# Designing a minibinder for a halobacterial ester cyclase

The target is an ester cyclase from Halobacteria. Its binding site spans strands bearing both nonpolar and charged side chains, a neighboring helix and several loops.

Target sequence: MTDSEPTSQLEANKRLARRIPEEIFAEGDLDLLDELYAEDAVERNAMGTHRGRPAIRESYNSFLTAFPDVSQTVENIVAEGDLVAVRITSRGTHKGELGGLEPTGKEIEVQQMFFARIKDGRITERWFLPDNLSLLQQLGVIDFPPS

The starting minibinder has 64 residues, with two helices joined by a loop: MSKREKALKIIKKGIKNDEDFIDFLKKNSDKFSKEILKDAFGLTEREIIALQIYIEILEKKEKS

The predicted pose of the binder on its target:
């Protein structure tokens, strides 16, 4: 067990991880990737697996194109060892292309989660859970349960 | 490609992401509280099951 991580380090890890929803996505500031992510970081999200800051930036830019007004609120955050789990509420309007889907103009409010691994003060891995069922239902693209 | 077909493509890609995340949770299950794991597993597995059923229904409708 690596639970010898000092409490101040766990709090620093939480502060780092919450900057993703609160600064990168809330402000559309993709230049923060250079500060927050390791050079060889790996991001796994709805767009696939992205290695390195340029690929991660492109995937985030695609999301921001689809929801340029996105805001993300941190609901819960837990850190243990080198991992941080974050539950967020994402809000936005579907104004751009999303994975080939033309903009619907619909507003969304979905609960999502991500896990981030942090080493040496930088994110080295992130796993994002988009809750696609809720998202696509709110966009009016699917009807579940089917009527 | 139709709007429904584009949605199905997004859903299928998302299921693959959810399956990969299940593997991550299993490999790291000893690193988080039971409550966090229950929420993450529950949300992810529920989504996979529901969307797989929905895919099946939509593909049947498109053939008719």
């Amino acid at each position: 067990m690596t639970d010898s991580e000092p409490t101040s380090q766990l709090e620093a890890n939480k502060r780092l991880a919450r900057r993703i929803p609160e600064e990168i996505f809330a402000e559309g500031d993709l230049d923060l990737l250079d500060e927050l992510y390791a050079e060889d970081a790996v991001e796994r999200n709805a767009m696939g697996t992205h290695r390195g800051r340029p690929a991660i930036r492109e995937s985030y830019n695609s999301f921001l194109t689809a929801f340029p007004d996105v805001s993300q609120t941190v609901e819960n955050i837990v850190a243990e060892g080198d991992l941080v789990a974050v539950r967020i509420t994402s809000r936005g309007t579907h104004k751009g292309e999303l994975g080939g889907l033309e903009p619907t103009g619909k507003e969304i409010e979905v609960q999502q989660m991500f896990f981030a691994r942090i080493k040496d003060g930088r994110i080295t891995e992130r796993w994002f859970l988009p809750d696609n069922l809720s998202l696509l239902q709110q966009l009016g693209v699917i009807d579940f349960p089917p009527s | 490609m139709s709007k429904r077909e584009k949605a199905l493509k997004i859903i299928k890609k998302g299921i693959k992401n959810d399956e990969d995340f299940i593997d991550f949770l299993k490999k790291n299950s000893d690193k988080f509280s039971k409550e966090i794991l229950k929420d993450a597993f529950g949300l992810t597995e529920r989504e996979i099951i529901a969307l797989q059923i929905y895919i099946e229904i939509l593909e049947k409708k498109e053939k008719s």

The structures and binding effects described here, however believable, are computed rather than measured. Each design is built from and compared with the best one so far, called the parent.

## Along the two binder helices

What happens when Y54->F removes a hydroxyl group from helix 2?

Result: Predicted binding is about the same, and the parent stays. The tyrosine lies against target I142 and F144, whereas phenylalanine meets target L101, L136 and V141. One nonpolar patch seems to substitute for another.

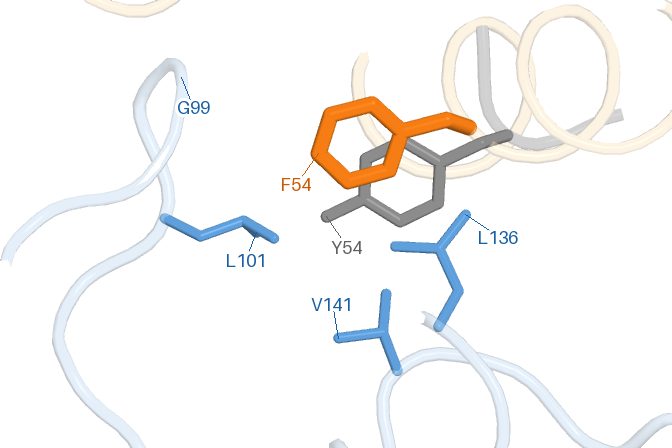
Y54->F is shown near target L101, L136 and V141, with the old binder laid onto the new pose, the old side chain gray, the new one orange and target residues blue. In every panel, a dashed line is a polar contact in that particular model; the text follows the consensus of the predictions, so the two can differ.

How does the binder fare with F24->M + Y54->L, which removes a ring from each helix?

Result: The pair is predicted to be tolerated, but is not carried forward. Methionine keeps the contacts of F24 with target F115 and W127 while losing L83. Leucine retains target I142 but not F144. Elsewhere, binder I36 and A40 leave target F115, while binder N17, F32 and T44 gain contacts that may offset these losses.

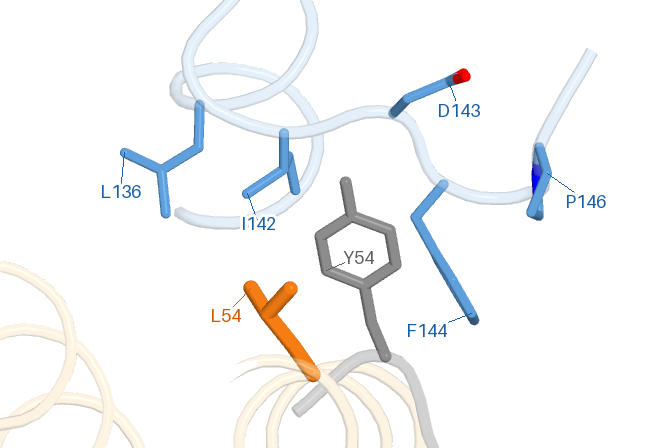
Y54->L is shown with target L136, I142 and F144.

What if I10->Y + D39->W instead adds a ring to each helix?

Result: Predicted binding hardly moves, so the parent remains. Binder position 10 shifts from target L136 to M47. At position 39, a salt bridge with target R87 gives way to tryptophan resting against target M113. The larger side chains find different partners with no evident net benefit.

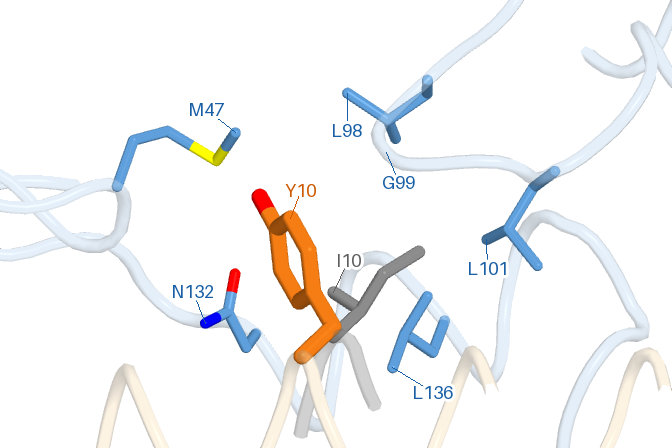
I10->Y appears with target M47, L101 and L136.

## Binder positions 47, 10 and 25

What does E47->Y do in the middle of helix 2?

Result: This change is predicted to weaken binding and is dropped. The glutamate touches target D131 and N132 and hydrogen-bonds to the N132 backbone, although its negative charge lies close to that of D131. Tyrosine removes the charge but may be too bulky here. The design cannot be placed reliably on the target, so that explanation is tentative.

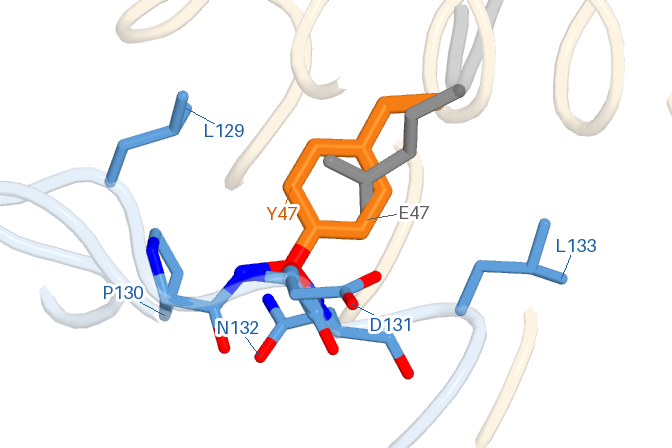
E47->Y is shown beside target D131, N132 and L133.

How does helix 1 respond to I10->L + L25->Y?

Result: Predicted binding is weaker, and neither change is kept. In the parent, binder I10 rests against target L136, and binder L25 only grazes target F115. The new complex is too uncertain for its contacts to explain the loss, and either change could be responsible.

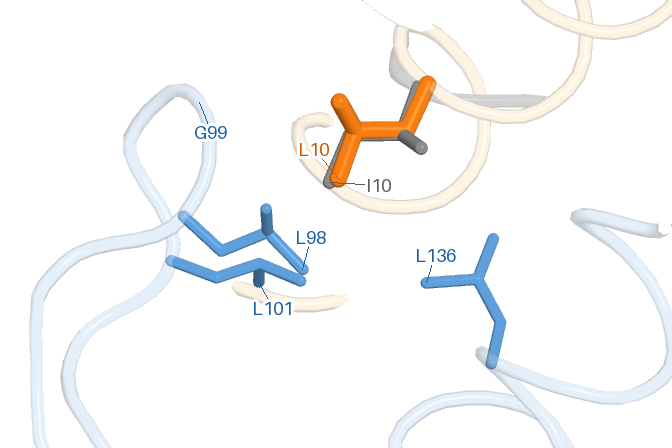
I10->L appears with target G99, L101 and L136.

What follows when E47->S puts a small polar side chain in helix 2?

Result: Predicted binding is much stronger, and this design becomes the parent. Serine hydrogen-bonds to target N132 without holding a negative charge beside target D131. Helix 1 gains contacts too: binder I10 meets target G99, binder N17 hydrogen-bonds to the backbone of target N45, and binder D20 touches target W127. Since tyrosine also removes the charge yet fares poorly, small size probably matters, perhaps by letting both helices settle closer.

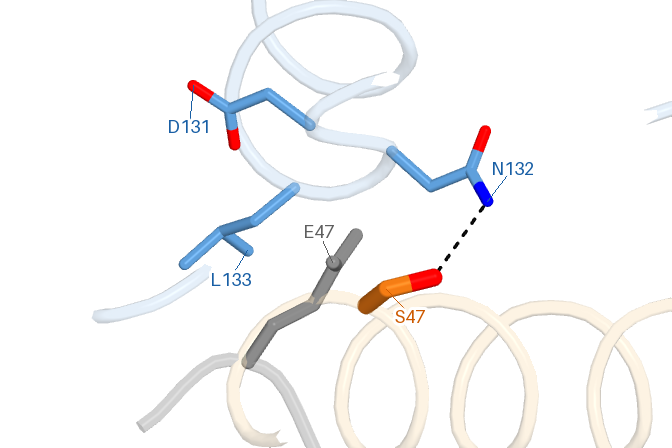
E47->S is shown with target D131, N132 and L133.

## Across the target's strands

What is the effect of F21->L + N28->S, both in the later part of helix 1?

Result: The pair is predicted to be very damaging and is discarded. In the parent, binder F21 nestles among target F115, W127 and L129, while binder N28 touches target L83. Shrinking both may leave this hydrophobic surface poorly covered, but no dependable bound arrangement emerges, and this design cannot separate the two effects.

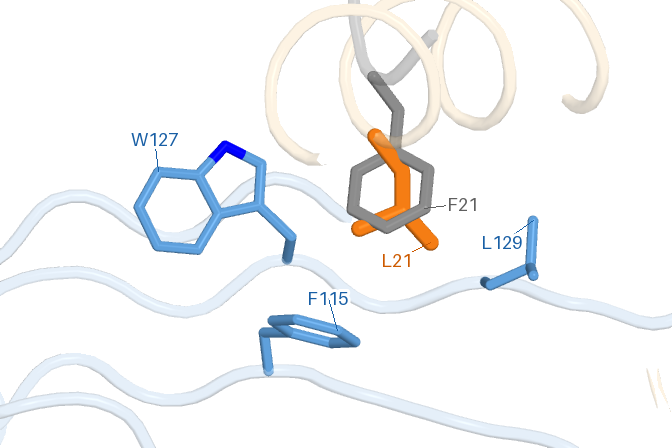
F21->L appears among target F115, W127 and L129.

How about F32->I + L43->E, in the connecting loop and helix 2?

Result: Predicted binding is far weaker, so the parent stays. Isoleucine retains the contacts of F32 with target L83 and F115 but loses A85. Binder position 43 gives up target M113 and D131 for a salt bridge with target R87. Neither that bridge nor a new hydrogen bond from binder N28 to target R117 appears to repay the lost nonpolar packing.

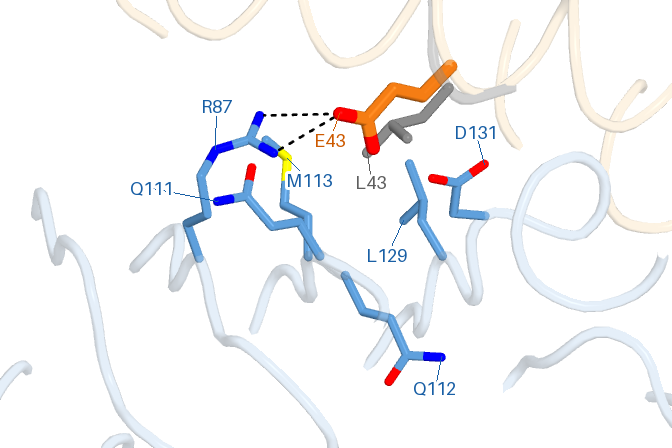
L43->E is shown with target R87, M113 and D131.

What does F24->M do on its own in helix 1?

Result: It is predicted to weaken binding and is not kept. Methionine again reaches target F115 and W127 but misses L83, and binder D20 loses its contact with target W127. The broad ring probably spans this patch better. Methionine's earlier tolerance may depend on the different parent or the accompanying Y54->L.

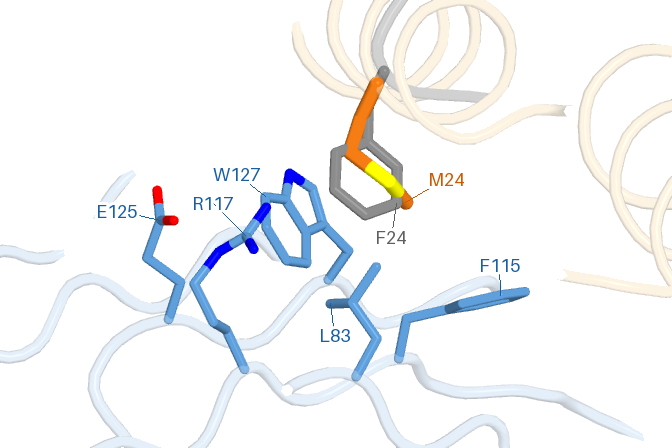
F24->M appears beside target L83, F115 and W127.

What happens with K31->E + I36->V, on either side of the binder's loop?

Result: Predicted binding is much weaker, and both changes are dropped. Binder K31 touches target E80, whereas glutamate forms a salt bridge with target R117 but also approaches the like-charged target D82. Valine keeps target F115 and exchanges V78 for A85. Farther away, binder N17 loses hydrogen bonds to target G48 and T49, and binder D20 leaves target W127, suggesting a disturbance that travels along helix 1.

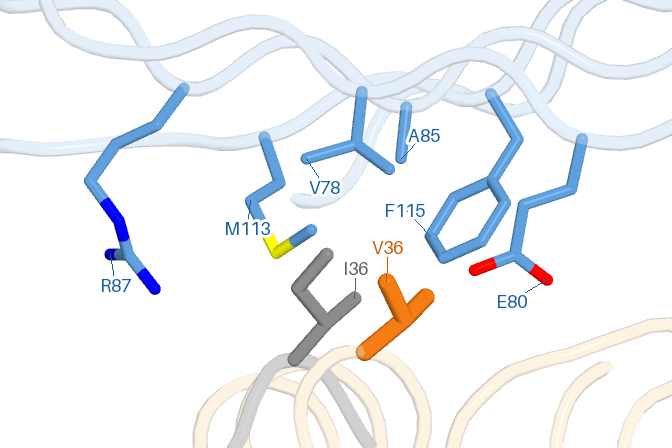
I36->V is shown with target V78, A85 and F115.

Where does K31->N + L43->G, shortening a side chain in each helix, leave the design?

Result: These changes are predicted to weaken binding greatly, and the parent stands. The original side chains touch target E80 from position 31, and target M113 and D131 from position 43. The new placement is unresolved. Glycine offers no side chain for packing and tends to destabilize helices, making it a plausible but unproven cause.

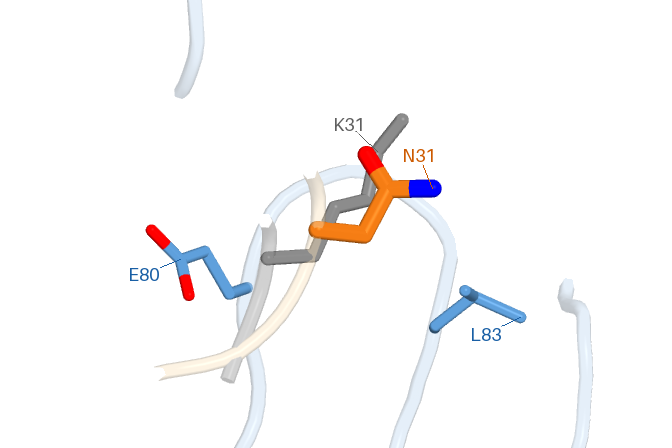
K31->N appears near target E80 and L83.

## Beside the target's loops

What comes of I10->N + K13->E, early in helix 1?

Result: The pair is predicted to be highly advantageous, and both changes join S47 in a new parent. Asparagine lies against target M47, where isoleucine touches target G99. Binder K13 has no steady partner in the outgoing parent, and glutamate only brushes target G48 and T49. The benefit may be indirect, since binder I11 now meets target M47 and binder R46 gains a salt bridge with target D131. Neither change can be credited alone.

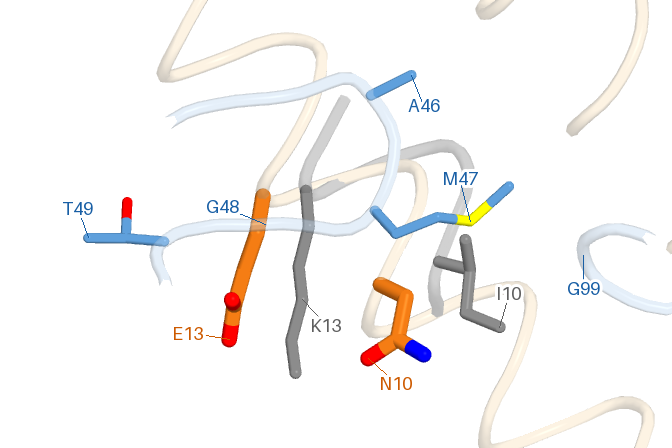
I10->N + K13->E is shown with target M47, G48, T49 and G99.

How does Y54->L fare by itself, late in helix 2?

Result: Predicted binding is essentially unchanged, and tyrosine stays. In this parent, Y54 hydrogen-bonds to the backbone of target G99 and L101 and leans on target L136 and V141. Leucine simply touches target L101, while binder L58 gains target G100. Binder K3 also loses its salt bridge with target E102, and binder I11 leaves target M47. The contacts do not explain why these losses cost so little.

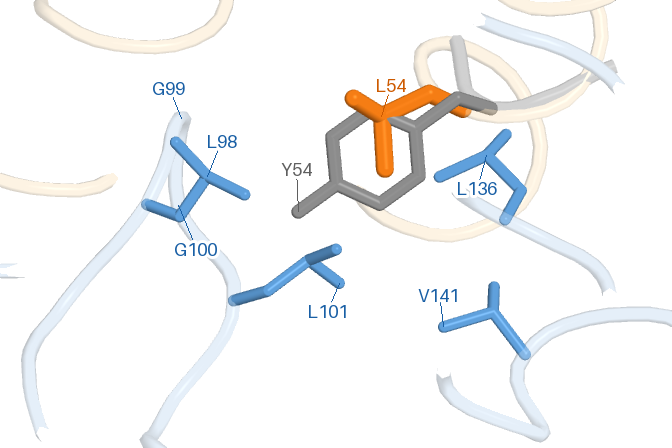
Y54->L appears with target G99, L101, L136 and V141.

## The middle of the interface

What if F24->M + S47->E combines methionine in helix 1 with the original glutamate in helix 2?

Result: The combination is predicted to be damaging and is set aside. Of target L83, F115 and W127, methionine retains only W127. Glutamate keeps serine's hydrogen bond to target N132 and adds others to the backbone of target D131 and N132, but binder K3, D20 and F32 each lose a contact. Extra hydrogen bonds thus need not improve a design. Earlier single changes favor both F24 and S47, so either replacement may contribute.

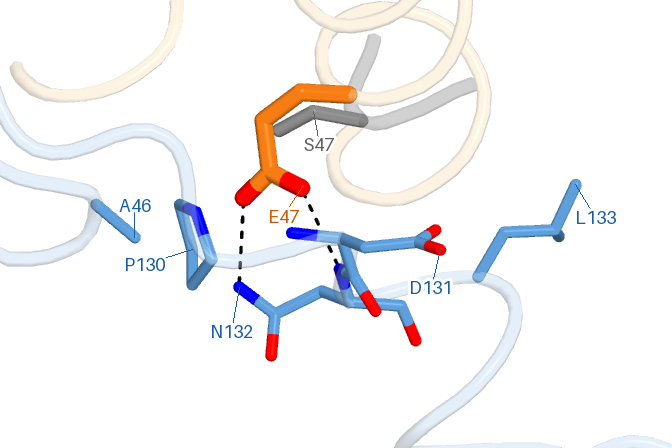
S47->E is shown beside target P130, D131 and N132.

What does F21->L + E35->D do, trimming a residue in each helix?

Result: It is predicted to be tolerated, and the parent is retained. Leucine keeps target W127 and L129 but loses F115, while binder K31 gains target L83. Neither acid at binder position 35 has a lasting partner. The ring at position 21 therefore looks dispensable here. This casts suspicion on N28->S in the earlier pair, although the parents differ.

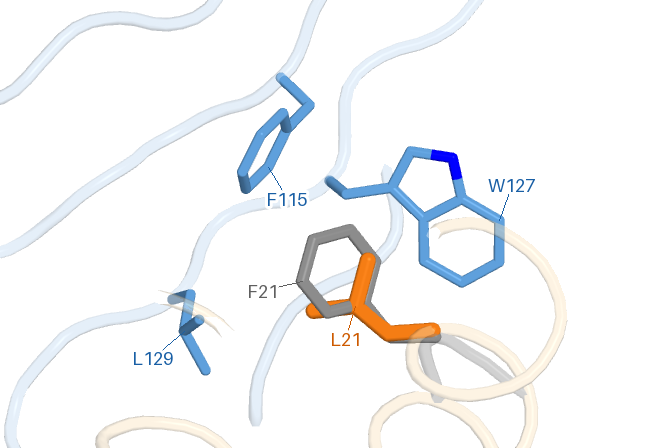
F21->L is shown with target F115, W127 and L129.

How does the interface take L43->R, a new positive charge on helix 2?

Result: Predicted binding is far weaker, so leucine stays. Arginine still touches target M113, hydrogen-bonds to the backbone of target Q111 and forms a salt bridge with target D131. However, it approaches the positive target R87, and binder R46 loses its own bridge to D131. Repulsion and competition for the same acid may outweigh the new bonds, problems that neutral leucine avoids.

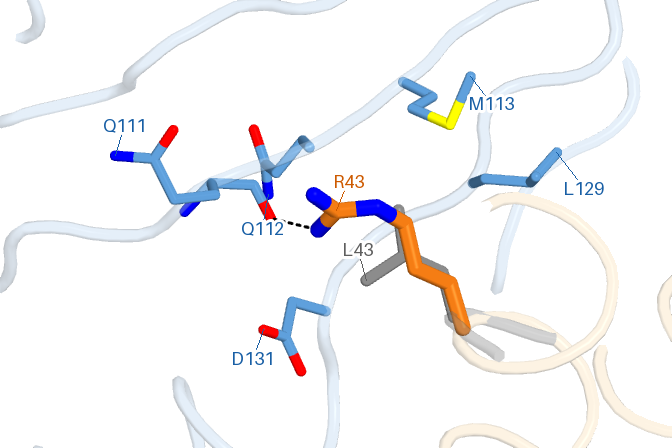
L43->R appears with target Q111, M113 and D131.

What happens when D39->P puts proline early in helix 2?

Result: Predicted binding stays about level, and the change is not adopted. The aspartate's salt bridge with target R87 disappears, while proline and binder A40 both meet target M113. As with tryptophan at this position, nonpolar contact may compensate for the bridge, despite proline's tendency to disrupt helices.

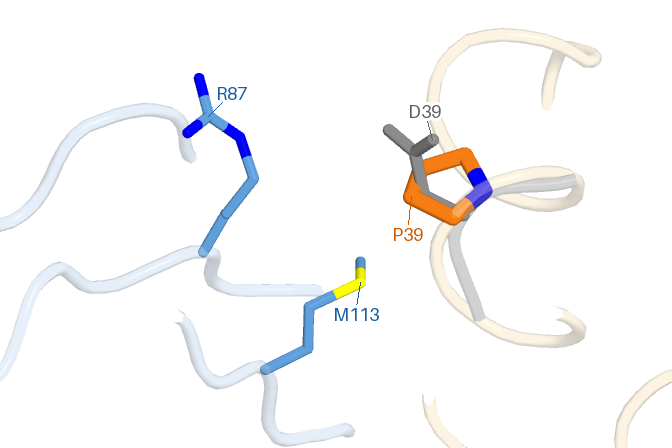
D39->P is shown near target R87 and M113.

## The whole interface

The best design carries I10->N + K13->E + E47->S, and its predicted binding is much stronger than that of the starting binder.

Final sequence: MSKREKALKNIKEGIKNDEDFIDFLKKNSDKFSKEILKDAFGLTERSIIALQIYIEILEKKEKS

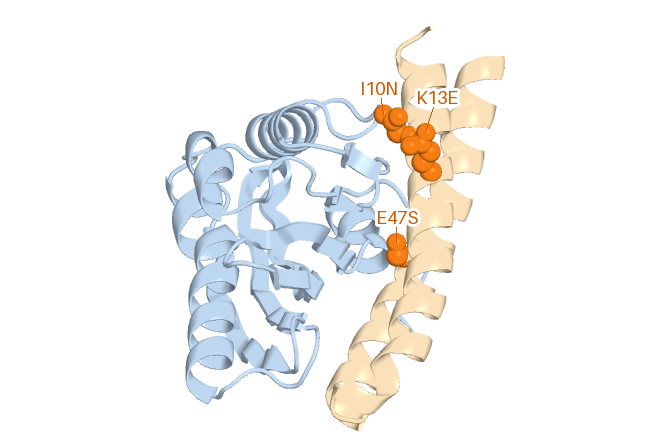
The final complex shows the target in pale blue and the binder in pale orange, with the side chains from I10->N + K13->E + E47->S as orange spheres.

The predictions favor a hydrophobic core in which binder F21, F24, L25, F32 and I36 cover the target's strands around L83, F115 and W127. Phenylalanine is preferred at position 24, while leucine can serve at 21 in at least one setting. Binder N28, K31, F32 and I36 are prudent to keep, though the evidence comes only from paired changes.

Around that core, the predictions favor leucine at binder position 43 against target M113, a small polar serine at 47 beside target N132, and the N10 and E13 pairing near target M47 to T49. Binder N17 and R46 supply supporting hydrogen bonds and a salt bridge. Position 39 accepts quite different side chains, and 54 accepts aromatic residues or leucine. The choices to avoid are a charge or glycine at 43, tyrosine or glutamate at 47, and new salt bridges that come at the price of nonpolar packing or a nearby like charge.